User: The target is an acyl carrier protein from Ruminococcus gnavus, and the binder is a 90-residue minibinder. Where do they meet?

Target: MRYRNMEIENEIRKIVCSHVDVVLDPDKIQNNGTFDLLGINSINFIRIIIELEEKYSCEFDIDMLSFDAYPNFGEFVKYVKSIVPEN

Starting binder: MIERLIARVMRRMQDIAKEKDKNNTGDNINILEKLLDIVEALIELIEEEKEEREEEEEEEDEEEEIEFLKKEKQILEPLKPFLKYLIRSQ

This is the structural model for those sequences.
């Protein structure tokens, strides 16, 4: 269903917002926004990854565990979608 | 959860430590520095969870979780000097 891709993106937005110090509306995270502007650091990024791996039963590559691997939020969403099982 | 990340970190460190090919020295240093940052973040995350559980009322379930967190930290702490060694040896 086409709604599954939008649902995954919406869930990623909620999970990111729940772990950052800045109180943001998930809908206001811009795809071209960098993680620096969201208040992401290594600790809260690891918390985000753990929650996503639990929710979707997926596993990030070791090279993708650093927020430096992602030029912006949109690229993070693309990567997560690429590793989420289709079931 | 955290233990799965620890296992991935240890596996990647071991693979790089066994690598004899120097074609990827610059990439290995970058990966090892990222692994060190992840280990440091995991140790801080464990300390935050441990402090949060210690602030709650004393219950048997919380003591078991605190001991589990202590053991995870004991696994992570030696990885820091080992990663620093691997970075220098590249």
């Amino acid at each position: 269903m086409r709604y599954r891709n939008m649902e995954i993106e919406n869930e990623i937005r909620k999970i990111v917002c729940s772990h950052v110090d800045v109180v943001l509306d998930p809908d206001k995270i811009q795809n071209n926004g960098t993680f620096d502007l969201l208040g992401i650091n290594s600790i809260n990024f690891i918390r985000i990854i753990i929650e996503l791996e639990e929710k979707y039963s997926c596993e990030f590559d070791i090279d993708m565990l650093s927020f430096d691997a992602y030029p912006n939020f949109g690229e993070f969403v693309k990567y997560v979608k690429s590793i989420v099982p289709e079931n | 959860m955290i233990e799965r990340l620890i296992a991935r970190v240890m596996r990647r460190m071991q693979d790089i430590a066994k690598e004899k090919d120097k074609n990827n020295t610059g990439d290995n240093i970058n990966i090892l520095e990222k692994l060190l940052d992840i280990v440091e973040a995991l140790i801080e995350l464990i300390e935050e969870e441990k402090e949060e559980r210690e602030e709650e009322e004393e219950e048997e379930d919380e003591e078991e979780e605190i001991e589990f967190l202590k053991k995870e930290k004991q696994i992570l702490e030696p990885l820091k000097p080992f990663l620093k060694y691997l970075i220098r040896s590249q």

Expert: The target offers a hydrophobic patch of helical I43, I46 and I50 and loop residues I62 and L65, bordered by R47, E53, E59 and D63. The binder covers it with its first two helices. All structures and binding changes here are computed, not measured.

User: Is this binder improved by the swap E67A?

Expert: It appears not; predicted binding stays level. Neither side chain at this helix 3 position holds the target. Binder K34 gains a hydrogen bond to the backbone of target D63, without evident benefit. The starting design remains the parent, the best so far.

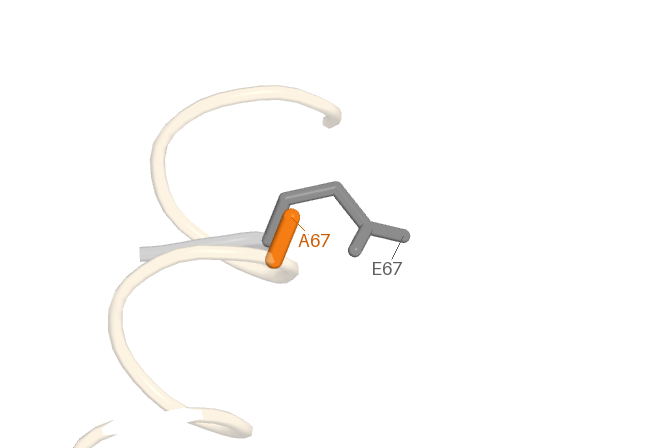
E67A, with no target residue close enough to draw; close-ups show old side chains gray, new ones orange and target residues blue. Dashes in these pictures mark polar contacts in a single prediction; a bond that most other predictions lack is treated as absent in the text.

User: Do L5F, A41L and L42F together improve complementarity with the target?

Expert: No, predicted binding worsens, so the parent stays. In helix 1, F5 keeps leucine's contacts with target I50 and L65 and adds E53. In helix 2, L41 reaches target I43 as well as S42, and F42 rests on target I46, which leucine only grazed. The added bulk may fit poorly, but no single swap can be blamed.

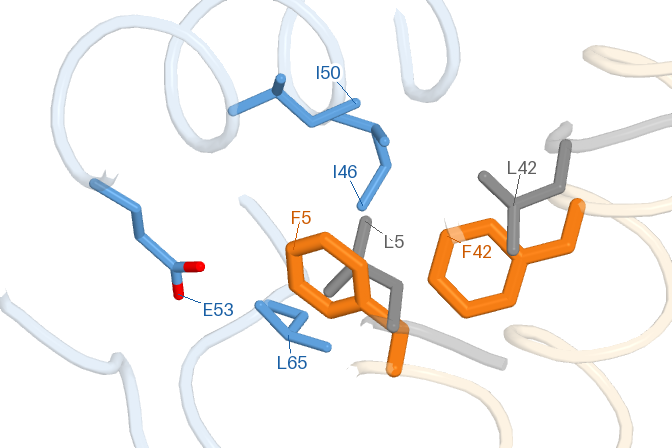
L5F and L42F beside target I46, I50, E53 and L65.

User: Do R8E, E48D and E49P make it a weaker binder?

Expert: Yes, weaker in the prediction, and they are dropped. Binder R8 pairs with target E53, lies against E59 and hydrogen-bonds to the F60 backbone. E8 only touches target I62, although binder R4 takes over the E53 and F60 links. D48 keeps the salt bridge to target R47, while P49 loses a faint contact with it. Likely costs are a negative charge facing acidic residues and a proline disrupting helix 2.

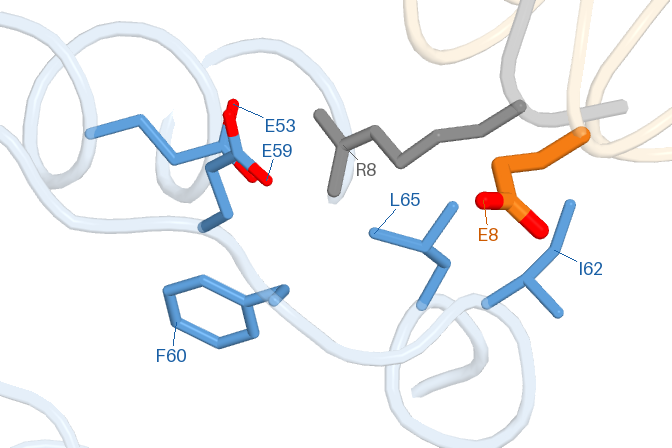
R8E with target E53, E59, F60, I62 and L65.

User: Assume K84E is introduced. Is binding predicted to drop?

Expert: No, it's predicted to stay level, and the parent is kept. Neither residue at this helix 3 position engages the target, which probably explains why reversing the charge matters little.

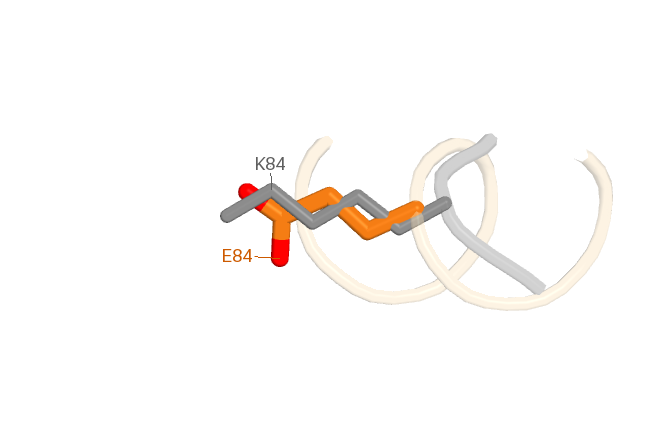
K84E, with no target residue within drawing range.

User: Is the binder improved by K18R, A41T and E44T?

Expert: It appears so; predicted binding improves, and this candidate becomes the parent. In helix 2, A41 touches only target S42, whereas T41 also meets I43 and I46. T44 keeps glutamate's contact with target I43, without the charge. Position 18 in helix 1 has no lasting contact either way. Compact threonines plausibly suit this hydrophobic edge, though no swap is tested alone.

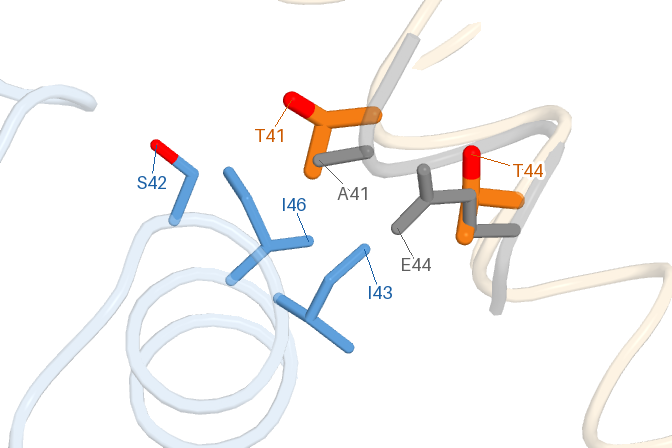
A41T and E44T against target S42, I43 and I46.

User: Does E49M improve complementarity?

Expert: Yes, predicted binding improves, making this the new parent. In helix 2, E49 forms a salt bridge with target R47. Methionine only brushes that arginine, and binder E52 pairs with it instead. With binder E48 also nearby, E49 may be a surplus charge, and methionine suits a helix well.

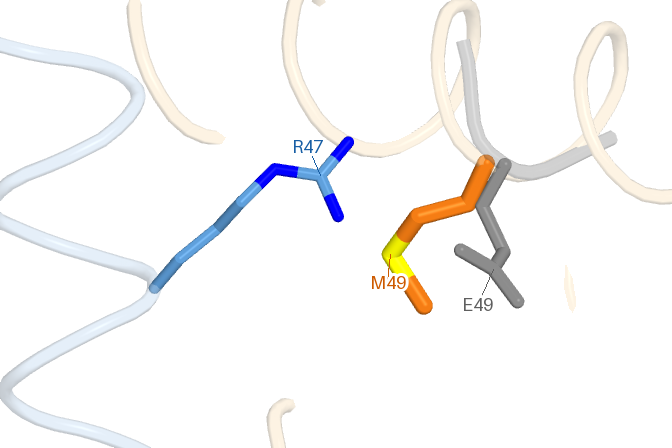
E49M next to target R47.

User: Do T44F and L45D weaken binding?

Expert: Yes, the prediction is weaker, so the parent stands. In helix 2, F44 loses threonine's contact with target I43. L45 lies against target I46 and R47, whereas D45 hydrogen-bonds to S42. The binder shifts, gaining some contacts but pulling its L5 off target L65 and its T41 off target I43. Putting a charge where leucine covers hydrophobic surface is a likely cause, though F44 may contribute.

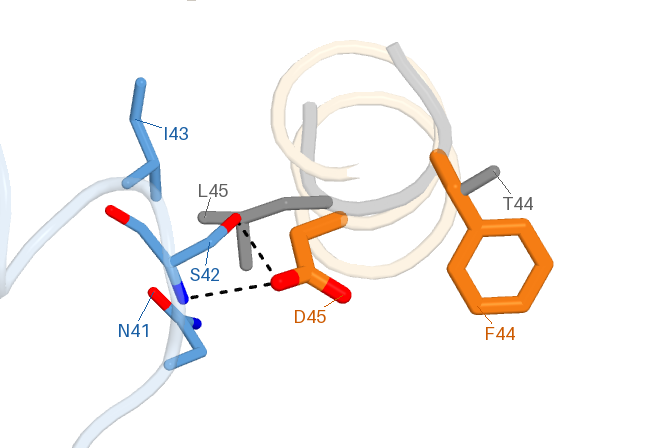
L45D and T44F near target N41, S42 and I43, with the old binder laid onto the new pose.

User: With D61G, would binding be expected to fall?

Expert: No, it's expected to hold about steady. Position 61 in helix 3 makes no stable target contact as aspartate or glycine. The parent is unchanged.

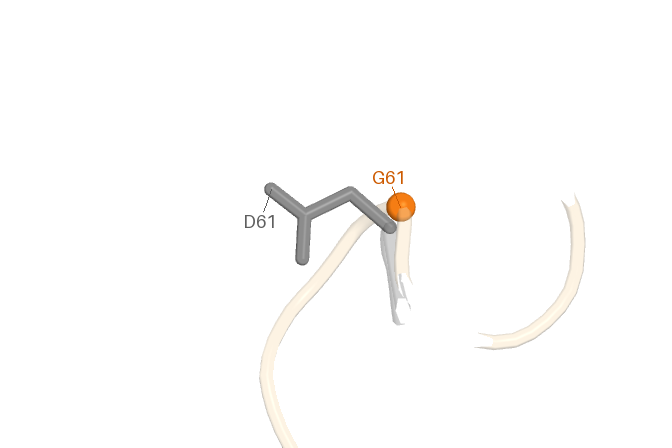
D61G, with no target residue near enough to show.

User: Do M10D and K34L make a better binder?

Expert: It appears so; predicted binding rises, and both carry forward into the parent. In helix 2, K34 has a salt bridge with target D63, and leucine rests against that residue instead. Position 10 in helix 1 holds nothing on the target before or after. An exposed salt bridge may be worth less than nonpolar cover here, but M10D could also act indirectly.

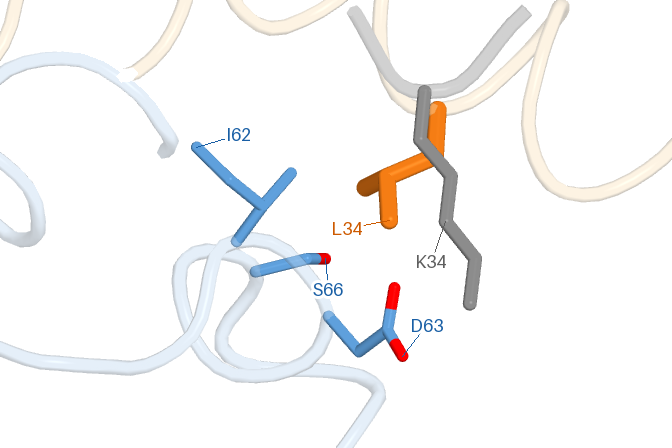
K34L with target I62, D63 and S66.

User: Does K20L improve the fit to the target?

Expert: No, predicted binding is essentially unchanged, as is the parent. Neither side chain at this helix 1 position engages the target. Binder R12 newly touches target I62, to no clear effect.

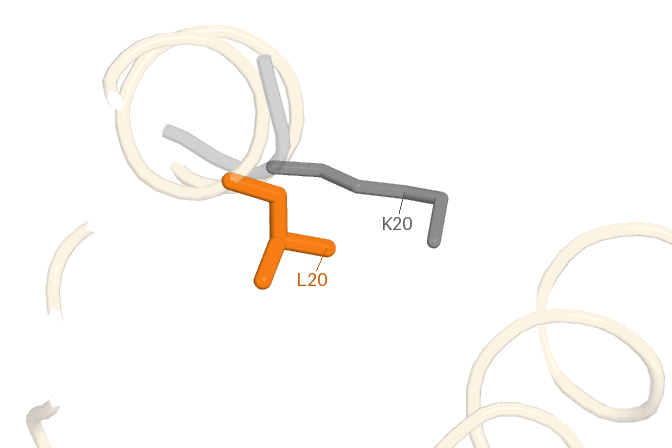
K20L, with no target residue close enough to appear.

User: Do M1S and I2L make this a weaker binder?

Expert: Yes, far weaker by prediction, and both are discarded. In the parent, M1 at the chain's tip grazes target I50 and E54, and I2 in helix 1 sits on I50. The candidate has no reliable docked position, so its contacts can't be read. Disturbed packing around target I50 is one possible reason.

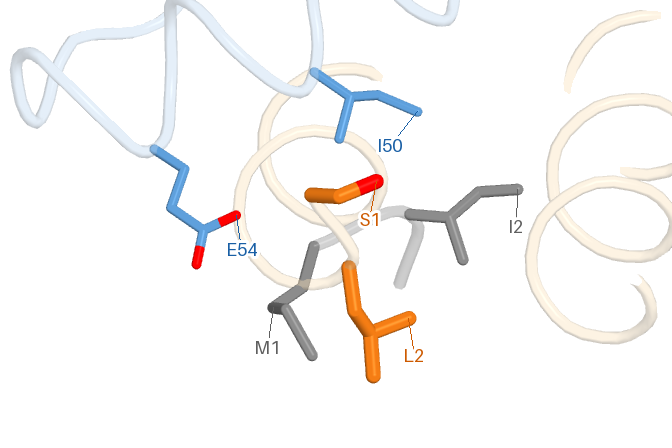
M1S and I2L near target I50 and E54, with the candidate laid onto the parent's pose.

User: Assume M1S, I2L and I38L are introduced together. Is binding predicted to drop?

Expert: Yes, sharply, and the parent stays. Binder I38 in helix 2 normally lies against target L65, but again the candidate can't be placed with confidence. Leucine there doesn't rescue the other two swaps.

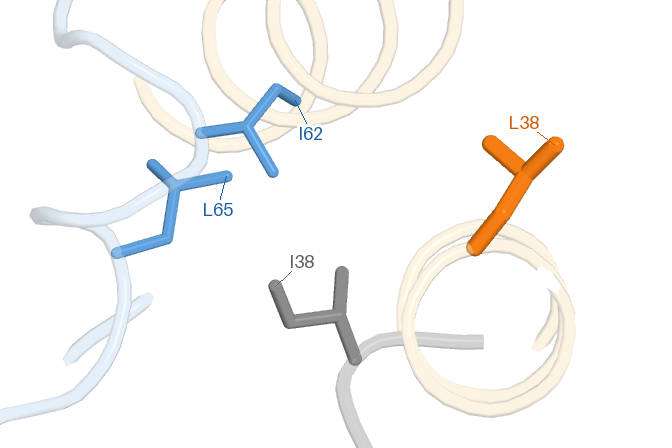
I38L near target I62 and L65, with the candidate laid onto the parent's pose.

User: Is the binder improved by V9L?

Expert: It appears not; predicted binding worsens, and valine is kept. In helix 1, V9 only skims target I62. Leucine packs against it, but binder I2 loses target I50 and binder L5 loses target I46. The longer side chain may prop the helix away from the patch.

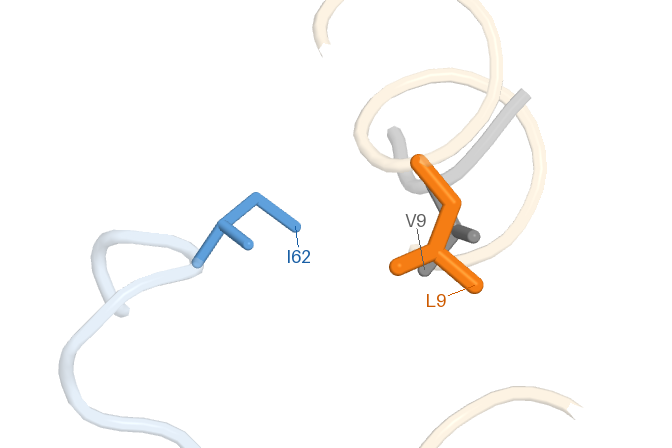
V9L beside target I62.

User: Do I29M and D61G improve complementarity?

Expert: No, predicted binding is about the same, so the parent remains. These positions, in helices 2 and 3, have no lasting target contact before or after. Binder R4 gains a hydrogen bond to the backbone of target C58, without apparent payoff.

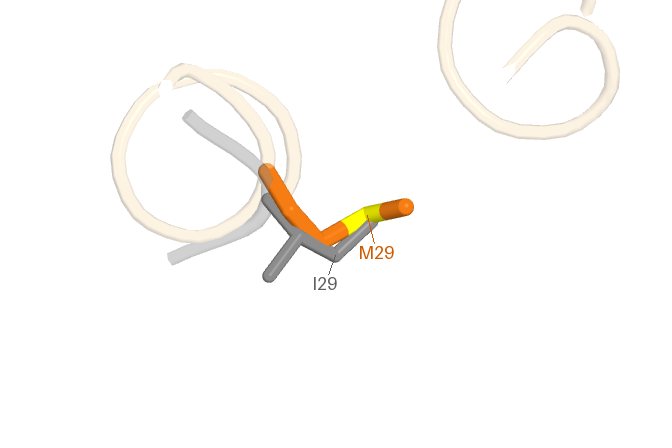
I29M, with no target residue in drawing range.

User: Does I38L alone weaken binding?

Expert: No, the prediction stays level, and the parent keeps isoleucine. Leucine retains target L65 and adds I46, while binder L5 and T41 both lose I46. The gain and losses may offset each other.

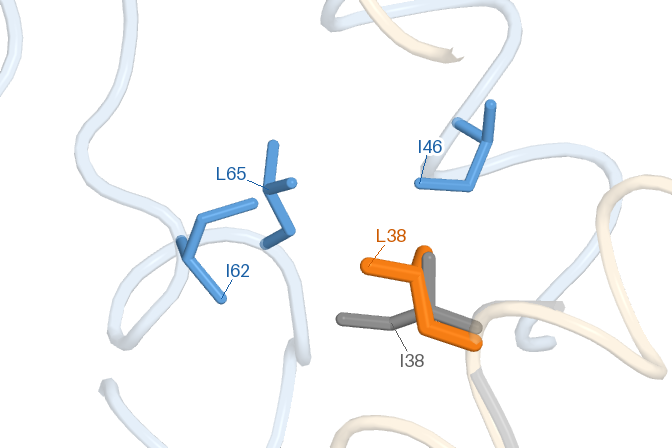
I38L with target I46, I62 and L65.

User: Suppose only I2L is introduced. Is binding predicted to drop?

Expert: Yes, so the swap is rejected. Both side chains sit on target I50, and binder R4 gains a hydrogen bond to the target's C58 backbone, so the contacts don't explain the loss. It is milder than with M1S included, suggesting that M1 matters too, at least alongside L2.

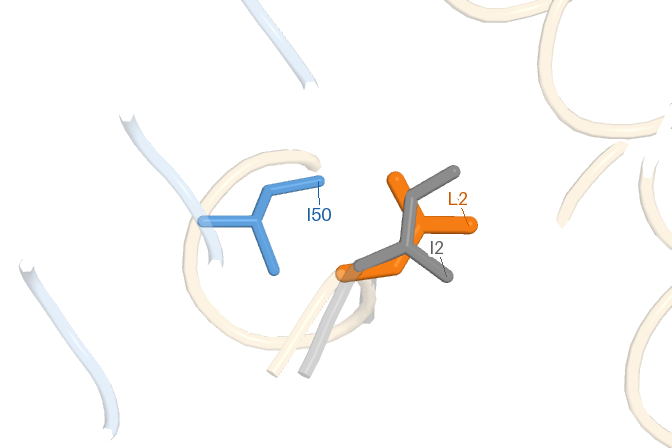
I2L against target I50.

User: Which design comes out best?

Expert: The parent carrying M10D, K18R, K34L, A41T, E44T and E49M. It is predicted to bind far better than the start, with a confidently modelled interface.

Final binder: MIERLIARVDRRMQDIAREKDKNNTGDNINILELLLDIVETLITLIEEMKEEREEEEEEEDEEEEIEFLKKEKQILEPLKPFLKYLIRSQ

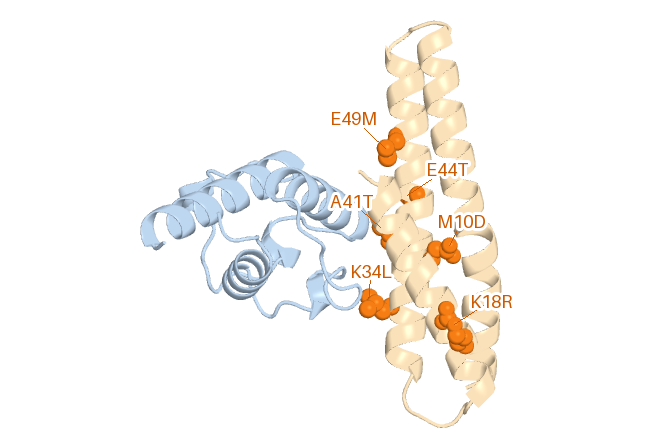
The final complex, with the target pale blue, the binder pale orange and side chains that differ from the start as orange spheres.

User: What does this target want from a binder?

Expert: The predictions favor closely fitted aliphatic side chains over its hydrophobic patch: binder I2 on target I50, L5 on I46 and L65, isoleucine or leucine at 38 on L65, and L45 on I46 and R47. Binder T41 and T44 cover the edge around target I43, and L34 rests on target D63, though these three are only seen to help in combinations.

Around the rim, the favored design has complementary charges. Binder R4, R8 and R12 meet target E53, E59 and D63, with R8 also bonding to the F60 backbone. Binder E48 and E52 pair with target R47, while position 49 does better as methionine than glutamate.

The predictions argue against leucine at binder positions 2 or 9, and especially against M1S with I2L. From combined swaps, they also caution against extra bulk at 5, 41, 42 and 44, acids at 8 or 45, and proline in helix 2. The swaps tried in helix 3 offer no predicted gain.